# Minibinder design against a bacterial DUF2384 domain-containing protein

The target was a DUF2384 domain-containing protein from bacteria.

Target sequence: MVNELQAVVAELGGETTLGRALRTTNDLQSAIREGFPQMVVGSVMNSSGLTLRQLSATLDLSPRSLQRRRHSGRLARYESDRIYRLARIVALAKQYIGDEDTATRWLKRPNRALGGQVPLELIDTELGARAVENALGRIAYGGVS

Starting binder sequence: MNFEGFDEKNARELLELLREVYRITGKEEDVERIVRLYPESGLDPEEFIGLVKRFIKELKERKRRRKRNRR

The predicted pose of the binder on its target:
Amino acid sequence: MVNELQAVVAELGGETTLGRALRTTNDLQSAIREGFPQMVVGSVMNSSGLTLRQLSATLDLSPRSLQRRRHSGRLARYESDRIYRLARIVALAKQYIGDEDTATRWLKRPNRALGGQVPLELIDTELGARAVENALGRIAYGGVS
Amino acid sequence: MNFEGFDEKNARELLELLREVYRITGKEEDVERIVRLYPESGLDPEEFIGLVKRFIKELKERKRRRKRNRR
Repeated sequence: MVNELQAVVAELGGETTLGRALRTTNDLQSAIREGFPQMVVGSVMNSSGLTLRQLSATLDLSPRSLQRRRHSGRLARYESDRIYRLARIVALAKQYIGDEDTATRWLKRPNRALGGQVPLELIDTELGARAVENALGRIAYGGVS
Repeated sequence: MNFEGFDEKNARELLELLREVYRITGKEEDVERIVRLYPESGLDPEEFIGLVKRFIKELKERKRRRKRNRR
């Protein structure tokens, strides 16, 4: 059984990319507050199948800000928090749908259950991300008990 | 049963899978839940068939575990 924390950590590129041990949710929260290493952007792009432009649009972040070589080599706290949100949604989609390619396609196309909106376009806000999580929950728990 | 977007082949395949769900569980409610899930799933017909196949695999695994644990 895949640990939910470890699934999110994998989407972010793992402990190697994050540069720290991540065994608890407190560890991840501390990593977000410190700011993820910039290399996390590349990891999330790879695991989600998004280009930098798509990632930036999805999270309402500046592409320039995400590419900038910072003094610390780290993203800002708010950038890291939004990237975490995307990583969480991607991990949930893969887990609940059960097929990585299907999960990726599902996130990128209009969805009738979401009023015709594209799931990835909703996660620029917490309200939209919650709607996407609820739709995924219906897939995971709405079939059989 | 009316599934938007299903061609004849996919509809036939889904019906076979739904029959299998009923055969495993004996519960019409499980079949009804799966039918109601499709329009809320956001999956196309082939993707939904794949999801139902995964449900069936899980149901068979639960049945095997129950047999092993019987006193």

All structures and outcomes described here are computed predictions, and none has been checked by experiment.

## 1. E47N and L59V

Should E47N and L59V be made together, recognition of the target was predicted to deteriorate sharply. In the starting design, which served as the reference, E47 on binder helix 3 formed salt bridges with the target's R105 and R109 and lay against its T102. Binder L59, further along that helix, rested on target V144.

The variant could not be placed reliably on the target. Asparagine removed the charge and valine shortened a hydrophobic contact, so either could have been responsible. Neither change was kept.

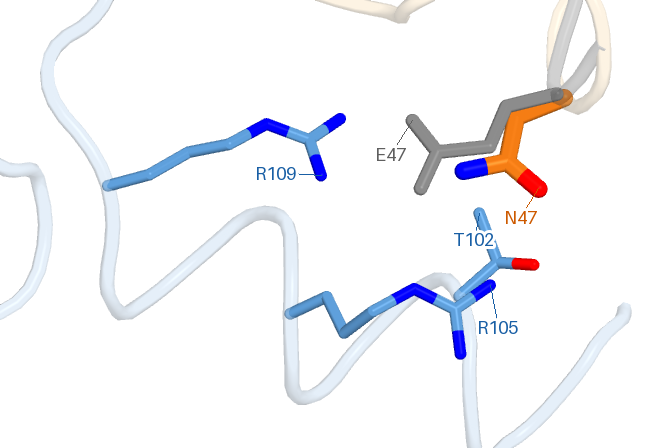
E47N laid onto the earlier design's pose, with the old side chain in gray, the new one in orange and target residues T102, R105 and R109 in blue. Throughout, dashed lines are the polar contacts of just the one model drawn; the text counts only contacts that most of the models share.

## 2. D30E and E47Q

The pairing of D30E and E47Q was strongly unfavorable for predicted binding. D30, on binder helix 2, had only grazed the target's last residues, G143 to S145. Glutamine at 47 retained the length of glutamate but lacked its charge.

Again no dependable binding arrangement emerged, and the reference stood. Designs 1 and 2 both neutralized position 47, suggesting that the target's arginines needed an acidic partner, although each design included a second change.

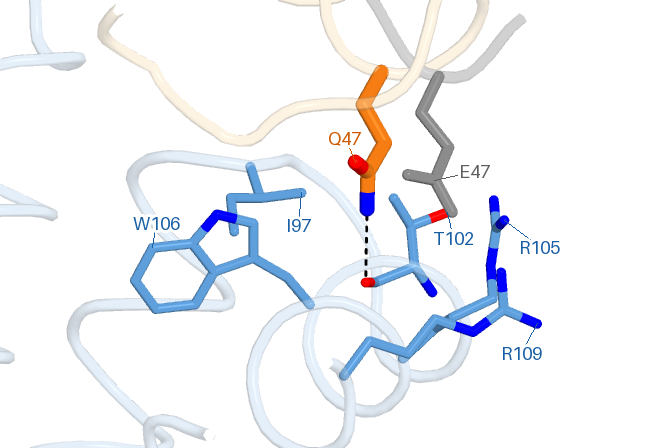
E47Q with target residues I97, T102, R105, W106 and R109.

## 3. D44T and R62E

With D44T and R62E, the modelled association with the target seemed to hold. Binder loop residue 44 only brushed target R109, whether as aspartate or threonine. On binder helix 3, R62 had hydrogen-bonded to the backbone of target S145, whereas E62 found no lasting partner. Binder F55 also lost contact with target V144.

These contacts appeared dispensable here, but the changes brought no advantage and were not kept.

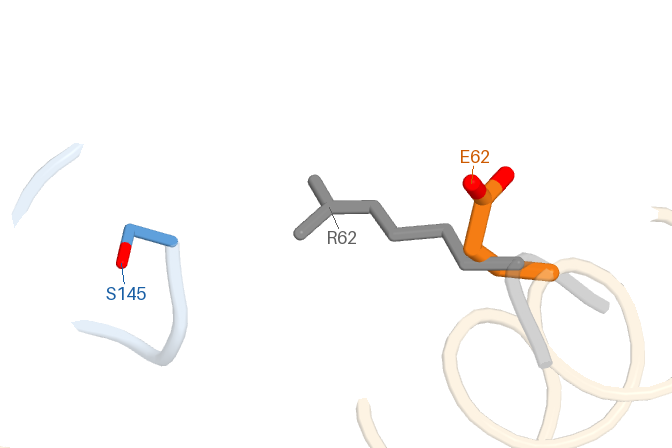
R62E with target residue S145.

## 4. E47D and E58R

For the variant with E47D and E58R, predicted binding improved. The shorter D47 preserved the salt bridges to target R105 and R109 and the contact with T102. Position 58, on binder helix 3, had no persistent contact with the target before or after.

Elsewhere, binder D44 gained a salt bridge to target R109, while binder D30 and L37 settled against target V144 and G142, respectively. Binder I34 left target G143, and binder G42 lost its backbone hydrogen bond to target R109. The gain may have come from this slight reseating, and could not be assigned to either change alone. This design became the reference.

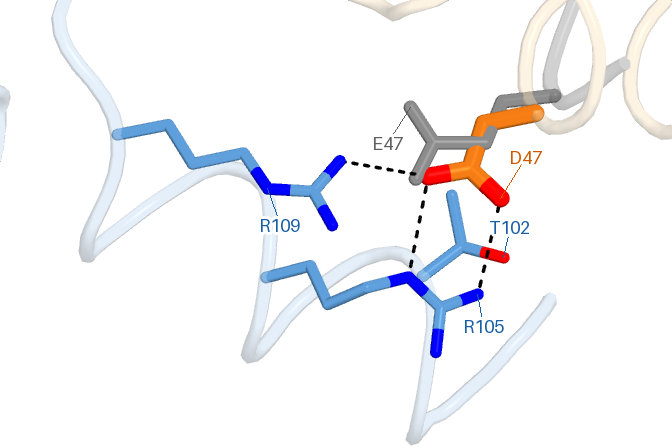
E47D with target residues T102, R105 and R109.

## 5. E40F and G42T

After E40F and G42T, the binder was predicted to hold the target far more loosely than the reference did. E40, on binder helix 2, had formed a salt bridge with target R138. G42, in the following loop, had lightly touched target W106 and N111.

No trustworthy complex was obtained. Phenylalanine could not replace the charge pair, and threonine may have strained a turn that relied on glycine's flexibility. Both changes were dropped.

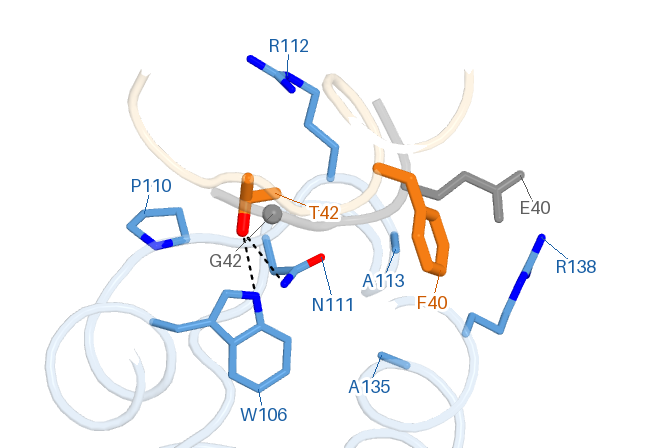
G42T and E40F with target residues W106, P110 to A113, A135 and R138.

## 6. S41Y and L51Y

With S41Y and L51Y, the binder was expected to hold the target much less firmly. S41, on binder helix 2, had made a backbone hydrogen bond with target W106, and L51 on helix 3 had leaned against target I139.

The variant's position on the target was uncertain. One or both tyrosines were plausibly too bulky for this closely fitted region, and neither was kept.

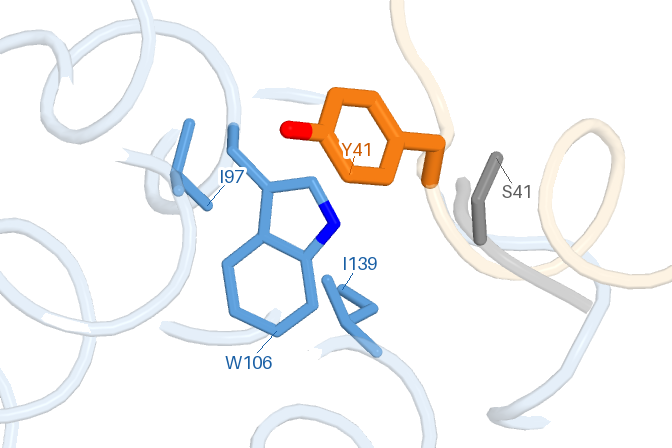
S41Y with target residues I97, W106 and I139.

## 7. A11L and I56V

When A11L and I56V were made, predicted recognition of the target continued essentially unaltered. Neither position 11 on binder helix 1 nor position 56 on helix 3 consistently touched the target, before or after. Both side chains stayed hydrophobic, which may explain the tolerance. The reference remained design 4.

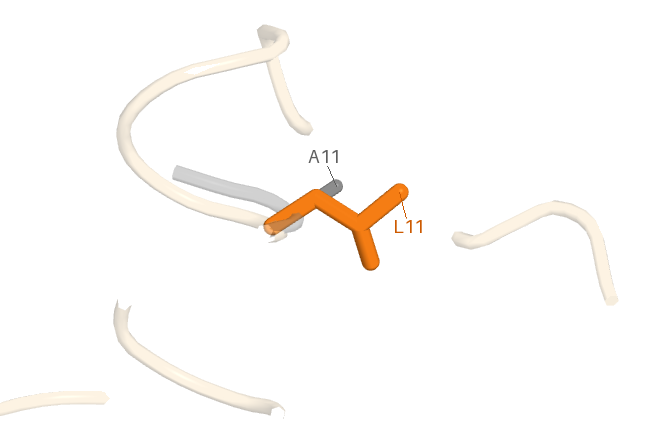
A11L, with no target residue close enough to be drawn.

## 8. G42Y

G42Y alone was highly unfavorable in the prediction. Binder G42 had sat at the fringe of target W106 and N111, and with tyrosine there the binder had no well-defined placement.

This single change showed that position 42 was sensitive in its own right. As with threonine in design 5, the side chain may have crowded the target or distorted the loop. Glycine was retained.

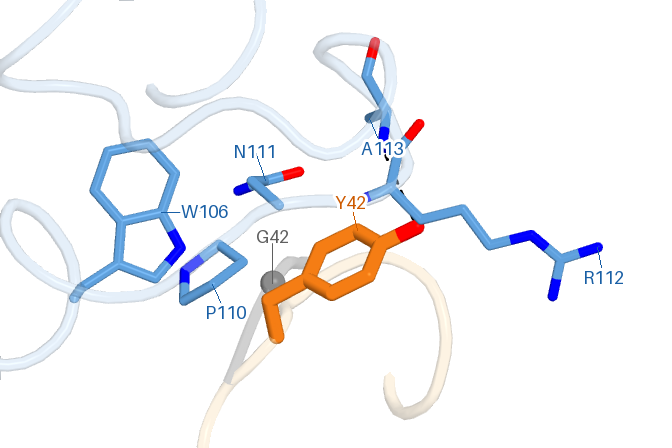
G42Y with target residues W106 and P110 to A113.

## 9. A11L and F55M

With A11L and F55M, the computed association seemed to improve. Binder L11 again lay away from the interface. On helix 3, F55 had pressed against target G143 and V144, while M55 only skimmed target I139 and G143.

These lighter contacts did not explain the gain. A11L had made little difference alongside I56V, hinting that the flexible methionine mattered, but F55M was never tried alone. Both changes entered the reference.

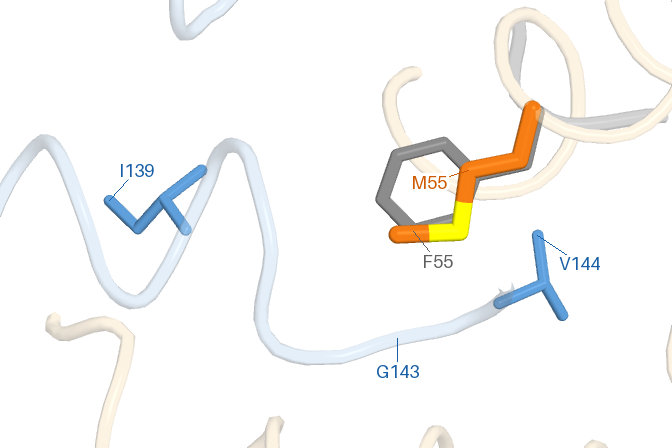
F55M with target residues I139, G143 and V144.

## 10. R54F

For the R54F variant, binding to the target probably deteriorated, according to the prediction. R54, on binder helix 3, had donated a hydrogen bond to the backbone of target I97 and lain across G98. F54 touched both residues but could not form that bond.

Nonpolar contact apparently did not compensate for the lost polar interaction at this end of a target helix. Arginine stayed.

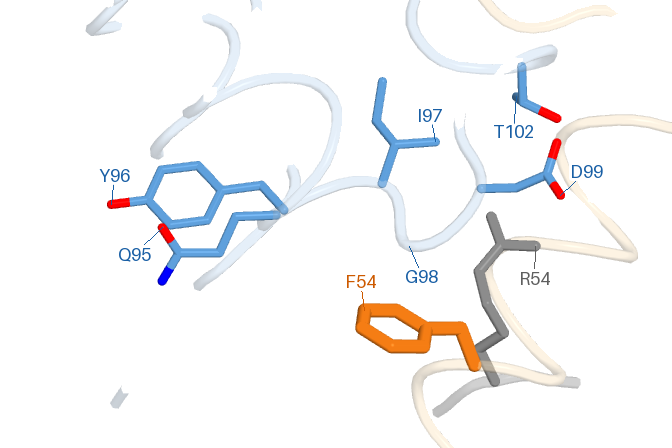
R54F with target residues Q95 to D99 and T102.

## 11. D44Y

After D44Y, the modelled binder held the target more tightly than the reference did. Binder D44 had formed a salt bridge with target R109. Y44 instead lay against R109 and hydrogen-bonded to the backbone of target P110. Binder S41 and R62 also gained close contacts with target I139 and S145, respectively.

An aromatic ring can sit well against arginine, and the hydroxyl offers a polar anchor at its tip. With binder D47 nearby to pair with R109, a second acid was probably unnecessary. This design became the reference.

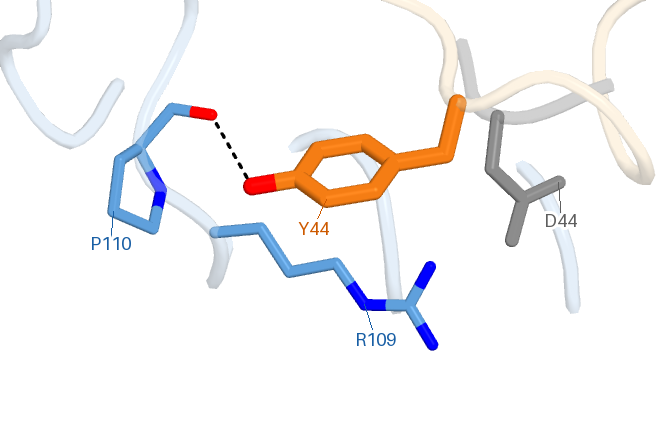
D44Y with target residues R109 and P110.

## 12. L43V and R62H

With L43V and R62H, the binder was predicted to hold the target less firmly. Binder loop residue 43 still touched target W106 as the smaller valine. Binder R62 had both rested against and hydrogen-bonded to target S145, which H62 hardly reached.

New backbone hydrogen bonds, from binder E40 to target R138 and binder S41 to target N111, did not make up the difference. Design 3 had tolerated losing R62, so a poorer fit of valine against W106 was also possible. Neither change was kept.

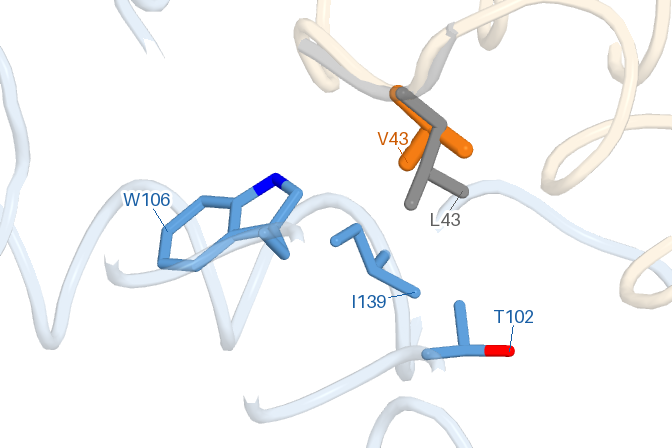
L43V with target residues T102, W106 and I139.

## 13. E4W and G42Y

Should E4W and G42Y be combined, recognition was expected to deteriorate severely. E4, in the binder's opening loop, had formed a salt bridge with target R112, with which W4 made only glancing contact. Unlike in design 8, Y42 could be placed: it lay against target N111, R112 and A113 and hydrogen-bonded to the A113 backbone.

However, binder D47 lost its salt bridge to target R109, and binder M55 and R62 lost close contact with target V144 and S145. Making room for tyrosine may have displaced helix 3, although the missing E4 charge could also have contributed. Both changes were discarded.

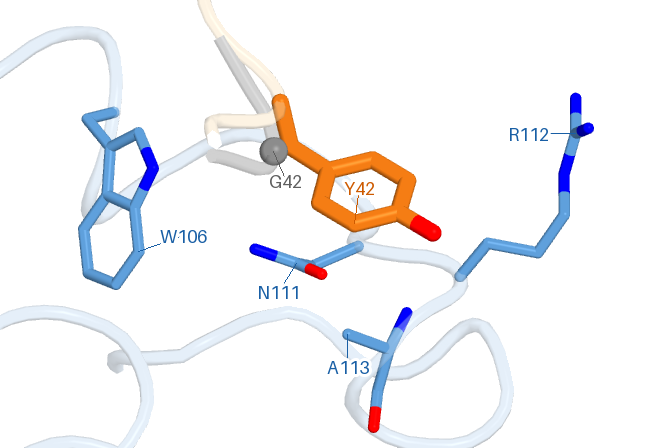
G42Y with target residues W106, N111, R112 and A113.

## 14. R54T

R54T proved very unfavorable for computed binding. Binder T54 maintained neither the hydrogen bond to the target's I97 backbone nor the contact with G98.

Phenylalanine had preserved surface contact here and suffered less, suggesting that both the reach and the hydrogen bonding of arginine mattered. R54 was retained.

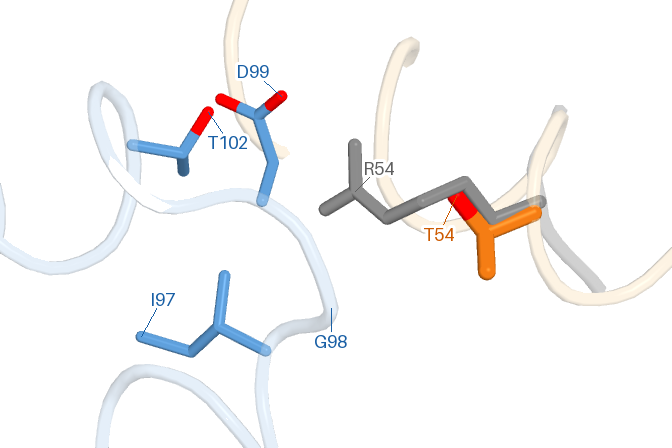
R54T with target residues I97, G98, D99 and T102.

## 15. L37N and Y38D

With L37N and Y38D, both on binder helix 2, the predicted association seemed to deteriorate greatly. N37 still touched target G142, as leucine had. Y38 had lain against target R112, and D38 replaced this with a salt bridge and a backbone hydrogen bond.

Meanwhile, binder I34 and M55 lost contact with target V144, and binder Y44 lost its hydrogen bond to target P110. Swapping large, mostly nonpolar side chains for small polar ones may have loosened the helix's fit, outweighing the new charge pair. The reference was unchanged.

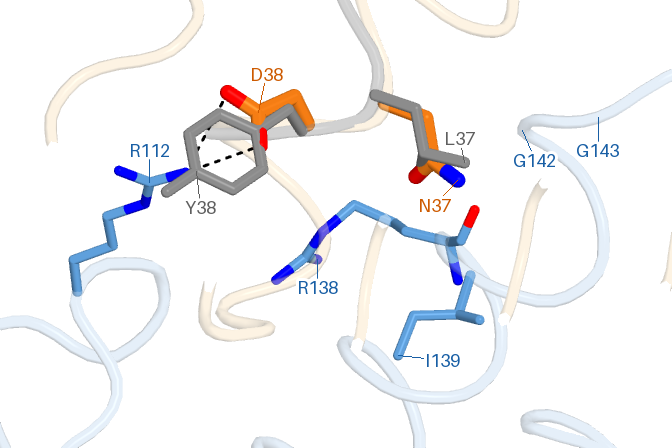
L37N and Y38D with target residues R112, R138, I139, G142 and G143.

## 16. Y44L

For the Y44L variant, predicted binding deteriorated. Binder L44 still lay against target R109 but could not hydrogen-bond to the P110 backbone. Binder D47 also lost its salt bridge to R109, and binder M55 and R62 lost close contact with target G143 and S145.

Tyrosine's advantage therefore seemed to involve its ring or hydroxyl, beyond hydrophobic bulk alone. Y44 stayed.

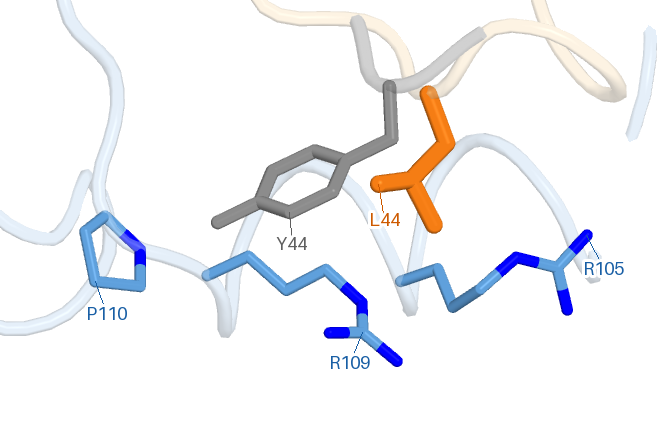
Y44L with target residues R105, R109 and P110.

## The resulting binder

Design 11 was the best overall, carrying A11L, D44Y, E47D, F55M and E58R. Its predicted binding was far better than that of the starting design, and its interface was modelled with confidence.

Final binder sequence: MNFEGFDEKNLRELLELLREVYRITGKEEDVERIVRLYPESGLYPEDFIGLVKRMIKRLKERKRRRKRNRR

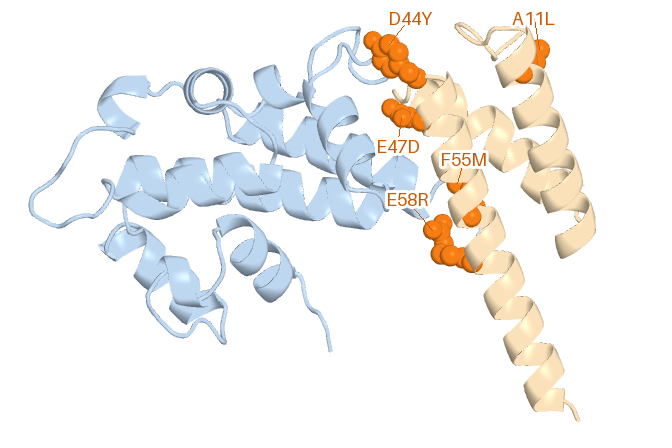
The whole final complex, with the target in pale blue, the binder in pale orange and side chains that differ from the start as orange spheres.

## What the predictions favored

The predictions favored matching the target's arginines in different ways. An acid at binder position 47, aspartate in the best design, paired with target R105 and R109, while tyrosine at 44 covered R109 and bonded to the P110 backbone. Target R112 was met by binder E4 and Y38. The clearest single-change evidence supported Y44, G42 and R54, the last reaching the target's I97 backbone.

The remaining surface suited mostly nonpolar side chains, though these were never tested singly. Binder L43 lay against target W106, with the small S41 and L51 against I139. Binder I34, L37, M55 and L59 covered the target's tail from G142 to V144, with D30 and R62 at its edge.

The predictions argued against replacing G42 or R54 and, on evidence from paired changes, against neutralizing position 47, putting tyrosines at 41 and 51, or making 37 and 38 small and polar. New local contacts were no help when established ones elsewhere were lost.